The target is an ester cyclase from Streptomyces, or possibly one domain of it. The site lies mainly on a stretch of beta strands, bordered by loops and parts of helices, where small alanine and threonine side chains sit beside long, positively charged arginines.

Target sequence: MTDLDAVRRDRGTAEDTVRRFFTTLTAPGEPPPLNDLLDEDAHSHDPMNPQDTIGLDNIRAEHRMWHAAFDAAFAVEDLLAQGDRACARWTWRATHTGEFLGIAPTGRRVAMTGTTFFRLGADGKITELWWQHDQLGLMEQLGALDELEQ

The binder is an antibody Fv, made of heavy chain (HC) and light chain (LC) variable domains.

Starting sequences: VH: QVQLVESGGGVVRPGRSLRLSCAASGFTFSNYGMNWVRQAPGKGLEWVAYINSRGNTQYYRDSVKGRFTISRDDSKNTLYLQMNSLRTEDTAVYYCARGTPGVDDDIGFIYGMDVWGLGTTVTVSS VL: DIVMTQSPLSLSVTPGEPASISCRSSQSVRAGDDFNELDWYLQKPGHSPQLLIYLASNRFSGVPDRFSGSGSGTEYTLKISRVEAEDVGVYYCMQNLQAPYTFGQGTKLEIK

Modelled complex:
């Protein structure tokens, strides 16, 4: 039986996991527990970083560093899921409240867009994610490019 | 019901201090950045100060910087404004207002001030 | 500081007719490509301010659809398609881009 209900439930589960991931990632307070959403050995790929971030604890630490510099939230604009893969197109809006890449906090409201690809394991947890986001636009809003042009 | 109630206003002489309080109810206070906005008699609105949801970052308008301190106590759902070295130009109705860069799944990003109190009056005169 | 300039400062409108209020900023209040950090507030006589429009064009919950906002960068407009008696008050634009956050001077709307 090609179980259309099972396929629909699987896609819905991947969609639910990804939406909860973005909500959890920017929740106020202590870094949120991601244990239910990410595999313990998950790989995060971000071209901004010199190396991939491997493992749940390292992914938490990376997002703690972003959370220390910005009060932010994600809005998931589009989300597509098929099988063990999903892709989210998102907007990230923030206030620059802490030091970021040597830039002292500015109090400026900033926005960045991006996409994230996800691979999920058989247990429904995220095993791998690939970030693409407009960091040049973010650095421009923070005034970092003006200093380089001098 | 979502509600903000200011208190602590009064009549004081220049150079004195007042502490304003804003009691919040009907929402998770710790999720929200908070503002103080004032309005002098017959004048427009003037933003005074902001504190983020975590309570670790504050911004002030230049004319109050060094004299006013915004703070929050999330265990009491209360926002504060400590006003020192008051001047006659600080005379105004002071509103607390809820801002949002906190998490809000229903409406996404809101950085506007969506909930306001009724205000408390501060009069600084000799 | 980003200076917000409203025009007109006072407006008298016959009920049922349209109204338009302009707000100009001294520099762009856009965050990224799509987010104009410009809000509109109404202060009715004897009341606290209330949010009408956020991010230049989004109506806040419960705001009638006769209110609309538009603009980008440094130029913004609030329109009321048919003014009603309950619309009386002072309208303020405010930039949310950068502290210190700043309001326009206000536009007082009255009924003829």

Numbering runs sequentially along each chain rather than by an antibody scheme, and residues without an HC or LC label belong to the target. The reported structures and binding effects, however plausible, are computed predictions and have not been measured.

At the start, CDR-H3 lies across the strands around Ala73 and Arg93, CDR-H2 reaches His67, Thr97 and Gly107, and the light chain covers Arg93 and Arg108 through Ala111. Each mutant is made from the best design so far, called the parent, and compared with it.

The first mutant combines HC Arg54 to His with LC Phe35 to Gln. The arginine, in CDR-H2, rests against His67 and hydrogen bonds to it, while the phenylalanine, in CDR-L1, covers Thr91, Arg93 and Ala111. Per the model, the pair probably impairs recognition of the target, and the parent stays. No reliable pose emerges, so lost reach and lost aromatic packing are both possible causes.

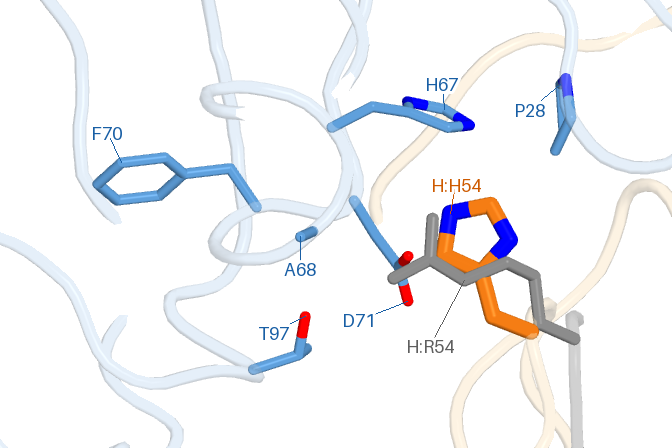
HC Arg54 to His near His67, Asp71 and Thr97, with the old side chain gray, the new one orange and target residues blue. The close-ups each come from a single predicted structure, whose polar contacts are dashed; some don't hold up in repeat predictions, and the text doesn't count them.

Next come HC Arg54 to Gly, HC Tyr59 to Lys and LC Gly32 to Ser. In the parent, the arginine holds His67, the tyrosine hydrogen bonds to the backbone of His96 and Gly107, and the glycine's backbone bonds to Gln141. For these edits, predicted binding is far lower, and they are dropped. The model cannot place this mutant with confidence, perhaps because several anchors are disturbed together.

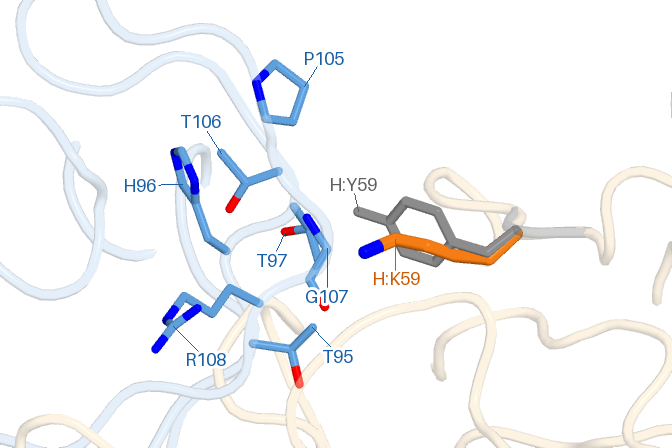
HC Tyr59 to Lys near His96, Thr97 and Gly107, with the mutant laid onto the parent's pose.

Another mutant carries HC Ile110 to Glu, LC Phe35 to Arg and LC Glu37 to Lys. All the old residues meet Arg93: the isoleucine grazes it, the phenylalanine lies against it and the glutamate forms a salt bridge. The model says these edits greatly weaken the interface, so the parent is kept. The pose is uncertain, but new positive charges facing Arg93 and Arg109 would plausibly be repelled.

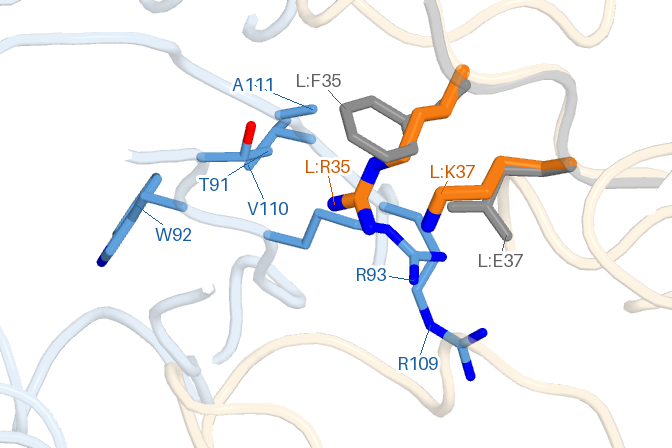
LC Phe35 to Arg and LC Glu37 to Lys, laid onto the parent's pose near Thr91, Arg93 and Arg109.

HC Phe109 to Ile changes a CDR-H3 residue that spans Ala73 through Ala75 and Thr91 through Arg93. Next to the parent, this mutant is predicted to bind about equally well, and it is not adopted. Isoleucine touches only Ala73 and Arg93, which suggests that covering the middle of this patch with a hydrophobic group may suffice.

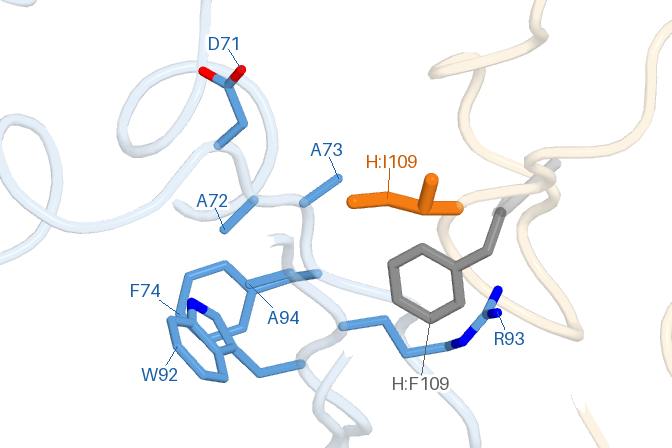
HC Phe109 to Ile beside Ala73, Trp92 and Arg93.

LC Tyr101 to Trp enlarges a CDR-L3 ring that brushes Thr95, Gly107 and Arg109. Per the model, the edit probably leaves recognition intact, and the parent stays. Tryptophan only skims Arg109. Elsewhere, gains such as a hydrogen bond from LC Asn96 to Arg109 may offset lost bonds to the backbone of His96 and Ala94.

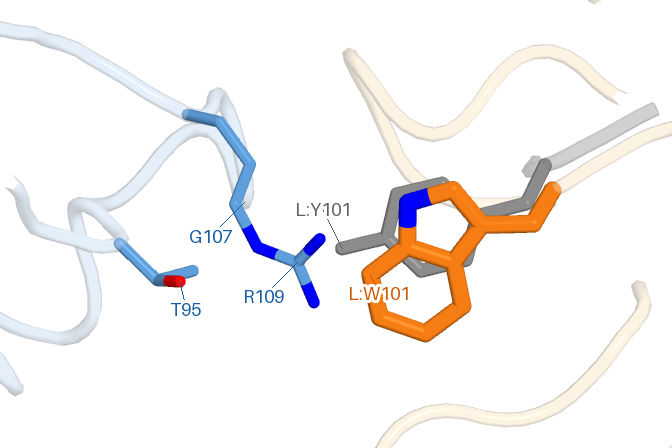
LC Tyr101 to Trp beside Thr95, Gly107 and Arg109.

HC Tyr111 to Arg replaces a CDR-H3 residue that lies against Arg93 and Arg109 and hydrogen bonds to the backbone of Arg93 and Ala94. For this edit, computed binding is lower, so the tyrosine is retained. There is no dependable pose to inspect, though a positive side chain seems poorly suited to a spot between target arginines.

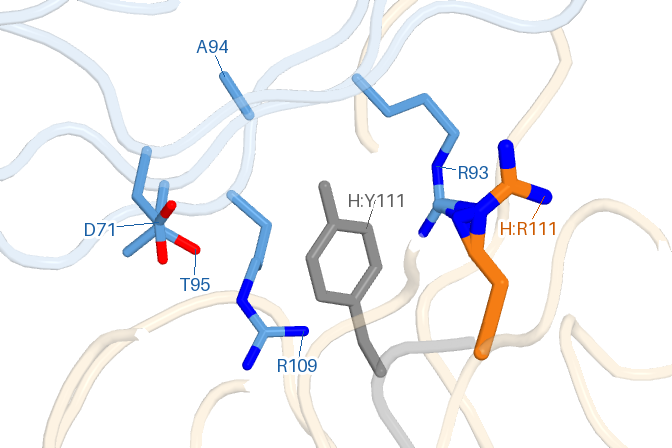
HC Tyr111 to Arg near Arg93, Ala94 and Arg109.

HC Val103 to Thr is paired with LC Ala99 to Phe. The valine, in CDR-H3, has no lasting contact, and the alanine, in CDR-L3, just reaches Gly107. The model says the pair strengthens the interface, and this mutant becomes the parent. The threonine stays unengaged, while the phenylalanine settles on Gly107 and LC Glu37 gains a salt bridge to Arg109. Glycine leaves its backbone open to a flat ring, making the phenylalanine the likelier contributor, although the edits are not tested apart.

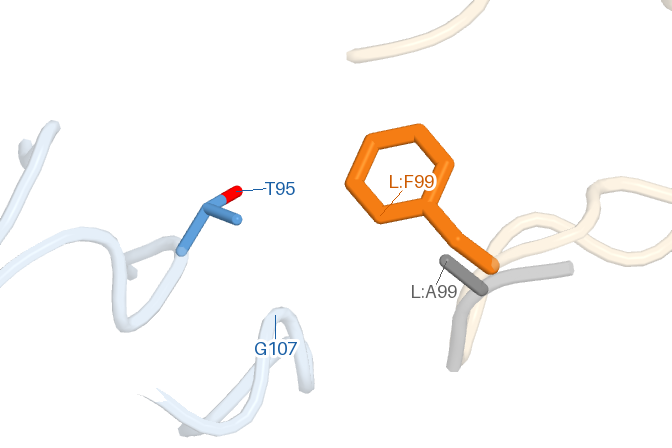
LC Ala99 to Phe beside Thr95 and Gly107.

HC Arg54 to Tyr comes with LC Asn96 to Ser. In this parent the arginine holds His67 and forms a salt bridge with Asp71, while the CDR-L3 asparagine hydrogen bonds to Arg109. Next to the parent, the mutant is expected to bind worse and is set aside. Tyrosine rests against Pro28, Gly29 and His67, and serine hardly reaches Arg109. The new packing apparently fails to repay the lost polar contacts.

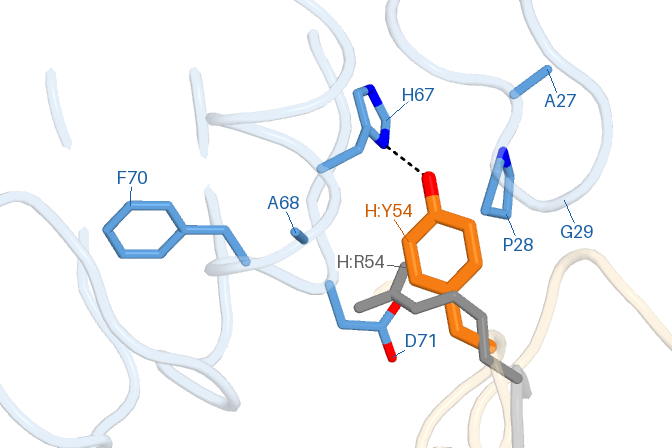
HC Arg54 to Tyr among Pro28, Gly29, His67 and Asp71.

The next edits are HC Asn31 to Val, HC Phe109 to His and LC Leu97 to Tyr. The CDR-H1 asparagine touches Pro28, the phenylalanine covers Ala73, Ala75 and Arg93, and the leucine lies along Arg108 and Arg109, pairing backbones with the latter. Per the model, the combination probably impairs recognition, and it is dropped. The antibody adopts a different pose, with the valine on Ala73 and Arg93, the histidine's backbone bonded to Arg20 and the tyrosine's to Arg11. That rearrangement obscures any single cause.

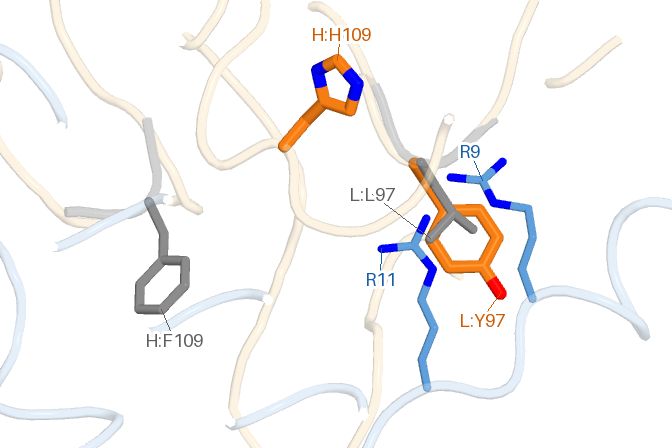
HC Phe109 to His and LC Leu97 to Tyr with Arg9 and Arg11, the parent laid onto the new pose.

HC Pro101 to Phe, HC Thr103 to Val and LC Arg30 to Val are made together. The proline grazes Ala73, the threonine has no settled partner and the arginine brushes Arg108. For this set, predicted binding is higher, and all the edits carry forward. HC Phe101 covers Ala72 and Ala73, the restored HC Val103 meets Thr26, and the backbone of LC Val30 bonds to Arg108. Better cover of the alanines and less positive charge near Arg108 could both help.

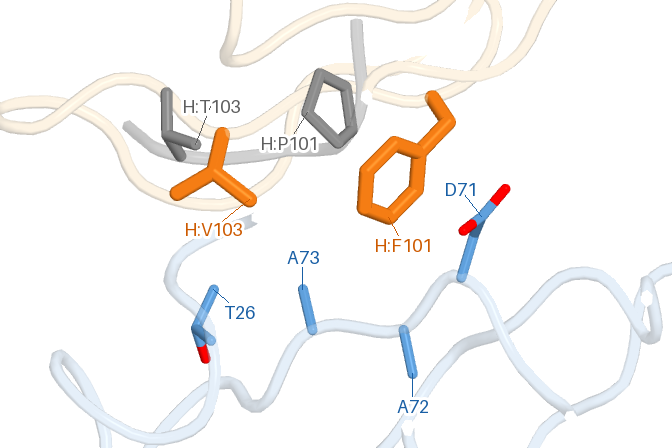
HC Pro101 to Phe and HC Thr103 to Val near Thr26, Ala72 and Ala73.

HC Tyr111 to Arg is now tried in this parent, where the ring leans on Arg93. The model says the edit weakens the interface, so it is not kept. The arginine finds no stable partner, and contacts elsewhere with Thr26 and the His67 backbone disappear. Lost packing and charge repulsion would fit the result in both backgrounds.

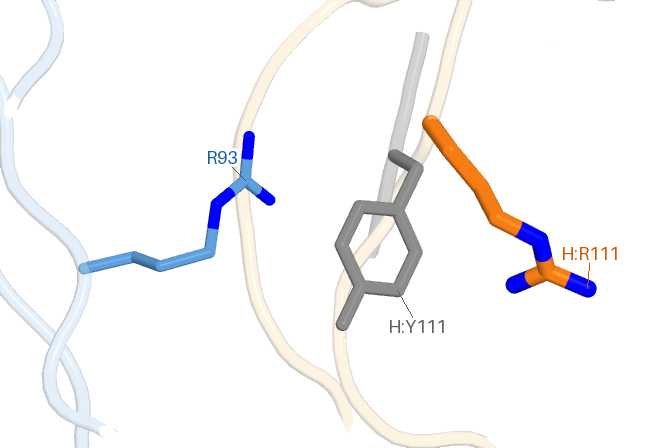
HC Tyr111 to Arg beside Arg93.

LC Phe99 to Gly removes the ring that sits on Gly107. Next to the parent, this mutant is modelled to bind worse, and the phenylalanine stays. Glycine makes only glancing contact, and new hydrogen bonds from CDR-H2 to Thr97 and Gly107 do not appear to compensate. This single edit supports the inference that the ring itself is useful.

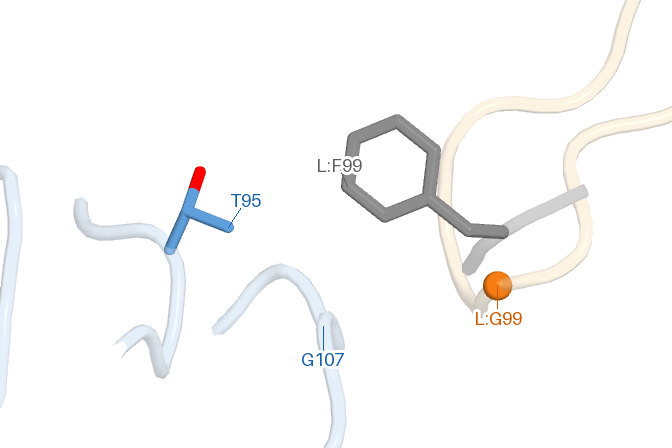
LC Phe99 to Gly beside Thr95 and Gly107.

LC Glu37 to Gln changes the CDR-L1 residue that forms salt bridges with Arg93 and Arg109. Per the model, this probably impairs recognition, and the parent is unchanged. Glutamine scarcely touches either arginine, and LC Phe99 loses its packing against Gly107. Because glutamine is nearly the same size as glutamate, charge is the likely requirement.

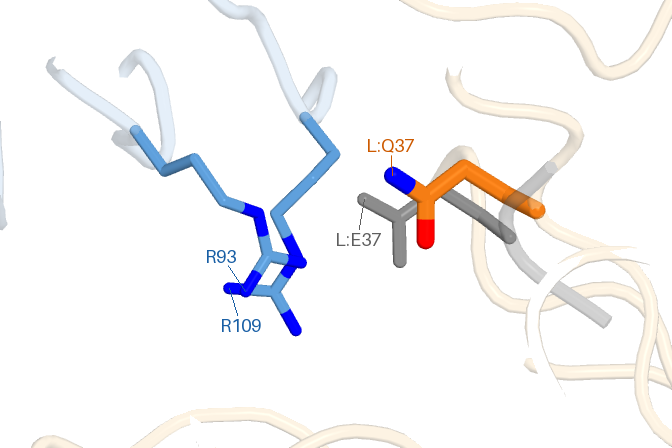
LC Glu37 to Gln with Arg93 and Arg109.

HC Phe101 to Gly is combined with LC Gly32 to Asn. The ring covers Ala72 and Ala73, and the CDR-L1 glycine bonds through its backbone to Gln141. For this pair, predicted binding is far lower, and neither edit is kept. No convincing pose is found. Lost packing may be responsible, or CDR-L1 may need glycine's backbone freedom, but that position is never edited alone.

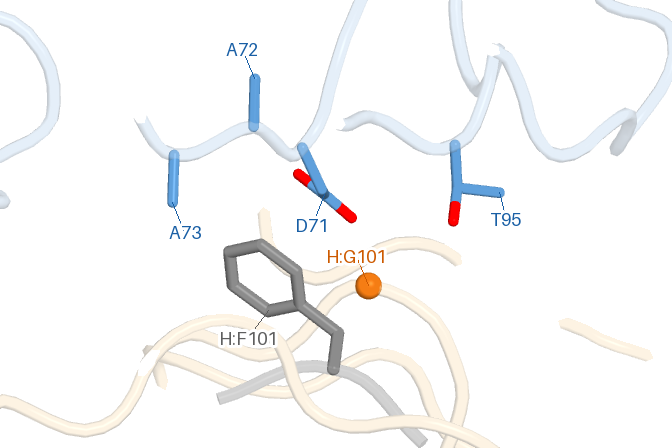
HC Phe101 to Gly near Asp71, Ala72 and Ala73.

HC Thr100 to Gln lengthens a CDR-H3 side chain that hydrogen bonds to Arg109. The model says the edit leaves the interface about as strong, and the parent stays. Glutamine has no persistent contact, but HC Thr57 and HC Tyr59 gain bonds to the backbone of Thr97 and Gly107, which may balance the losses.

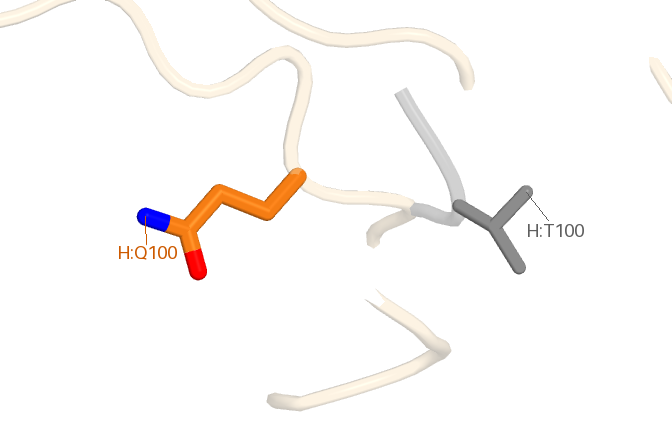
HC Thr100 to Gln, with the parent laid onto the new pose and no target residue close enough to draw.

HC Gly99 to Glu adds a side chain at a CDR-H3 position with no regular target contact. Next to the parent, the mutant is predicted to bind better, and it takes over as parent. The glutamate forms a salt bridge with Arg109, which loses its bond to HC Thr100, while HC Tyr111 shifts its packing from Arg93 to Arg109. A charged partner probably suits this arginine better than a neutral hydroxyl does.

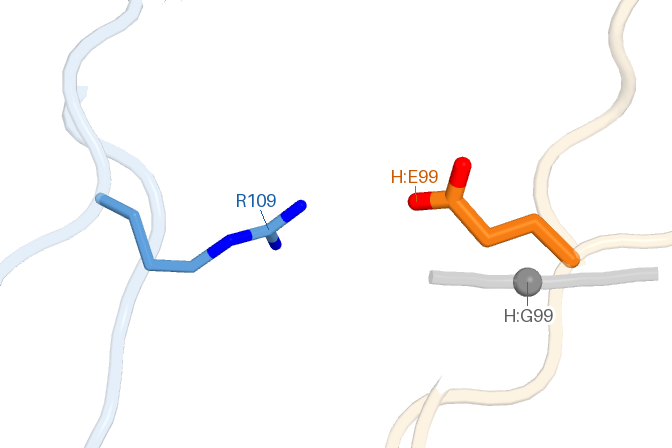
HC Gly99 to Glu beside Arg109.

LC Asp34 to Ile replaces a CDR-L1 acid that has no consistent partner on the target. Per the model, the edit probably enhances recognition, and it is kept. Isoleucine nestles against Thr91, Ala111 and Met112, and HC Tyr111 regains contact with Arg93. A branched hydrocarbon likely fits this largely nonpolar patch better than a carboxylate, which is costly to remove from water.

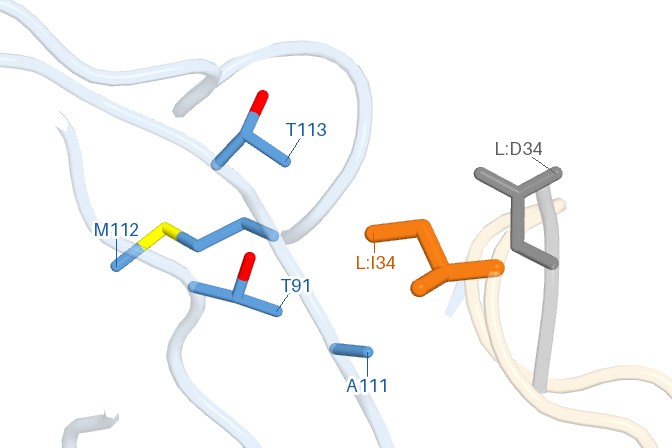
LC Asp34 to Ile with Thr91, Ala111, Met112 and Thr113.

This last mutant is the best design overall, with a confidently modelled interface and predicted binding far better than that of the start. It carries HC Gly99 to Glu, HC Pro101 to Phe, LC Arg30 to Val, LC Asp34 to Ile and LC Ala99 to Phe.

Final sequences: VH: QVQLVESGGGVVRPGRSLRLSCAASGFTFSNYGMNWVRQAPGKGLEWVAYINSRGNTQYYRDSVKGRFTISRDDSKNTLYLQMNSLRTEDTAVYYCARETFGVDDDIGFIYGMDVWGLGTTVTVSS VL: DIVMTQSPLSLSVTPGEPASISCRSSQSVVAGDIFNELDWYLQKPGHSPQLLIYLASNRFSGVPDRFSGSGSGTEYTLKISRVEAEDVGVYYCMQNLQFPYTFGQGTKLEIK

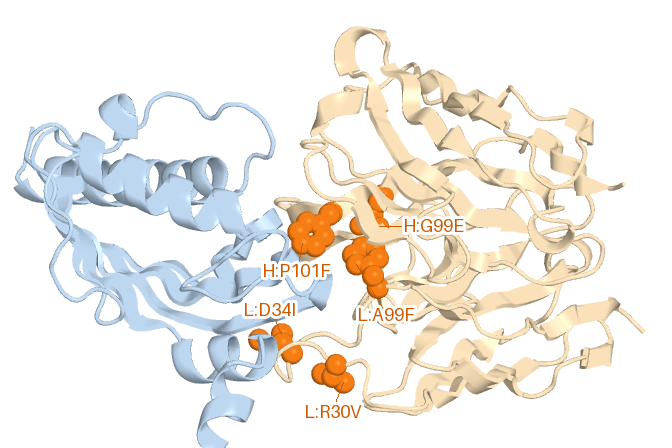
The whole final complex, with the target pale blue, the binder pale orange and side chains that differ from the start as orange spheres.

The predictions favor a binder that meets Arg93 and Arg109 with acids and aromatic rings. LC Glu37 pairs with both arginines and HC Glu99 with Arg109, while HC Tyr111 and HC Phe101 lie against them. Around that center, the model prefers hydrophobic cover for small residues: a ring at LC 99 over Gly107, isoleucine at LC 34 beside Ala111, and either phenylalanine or isoleucine at HC 109 over Ala73.

HC Arg54 at His67 and Asp71, HC Tyr59 at Gly107, and LC Gly32, LC Phe35, LC Asn96 and LC Leu97 also look worth preserving, although the evidence for them, as for HC Phe101, comes from combined edits. The predictions argue against placing positive charge near the central arginines, neutralizing the acid that bridges them, or stripping away the rings that cover the site's small residues.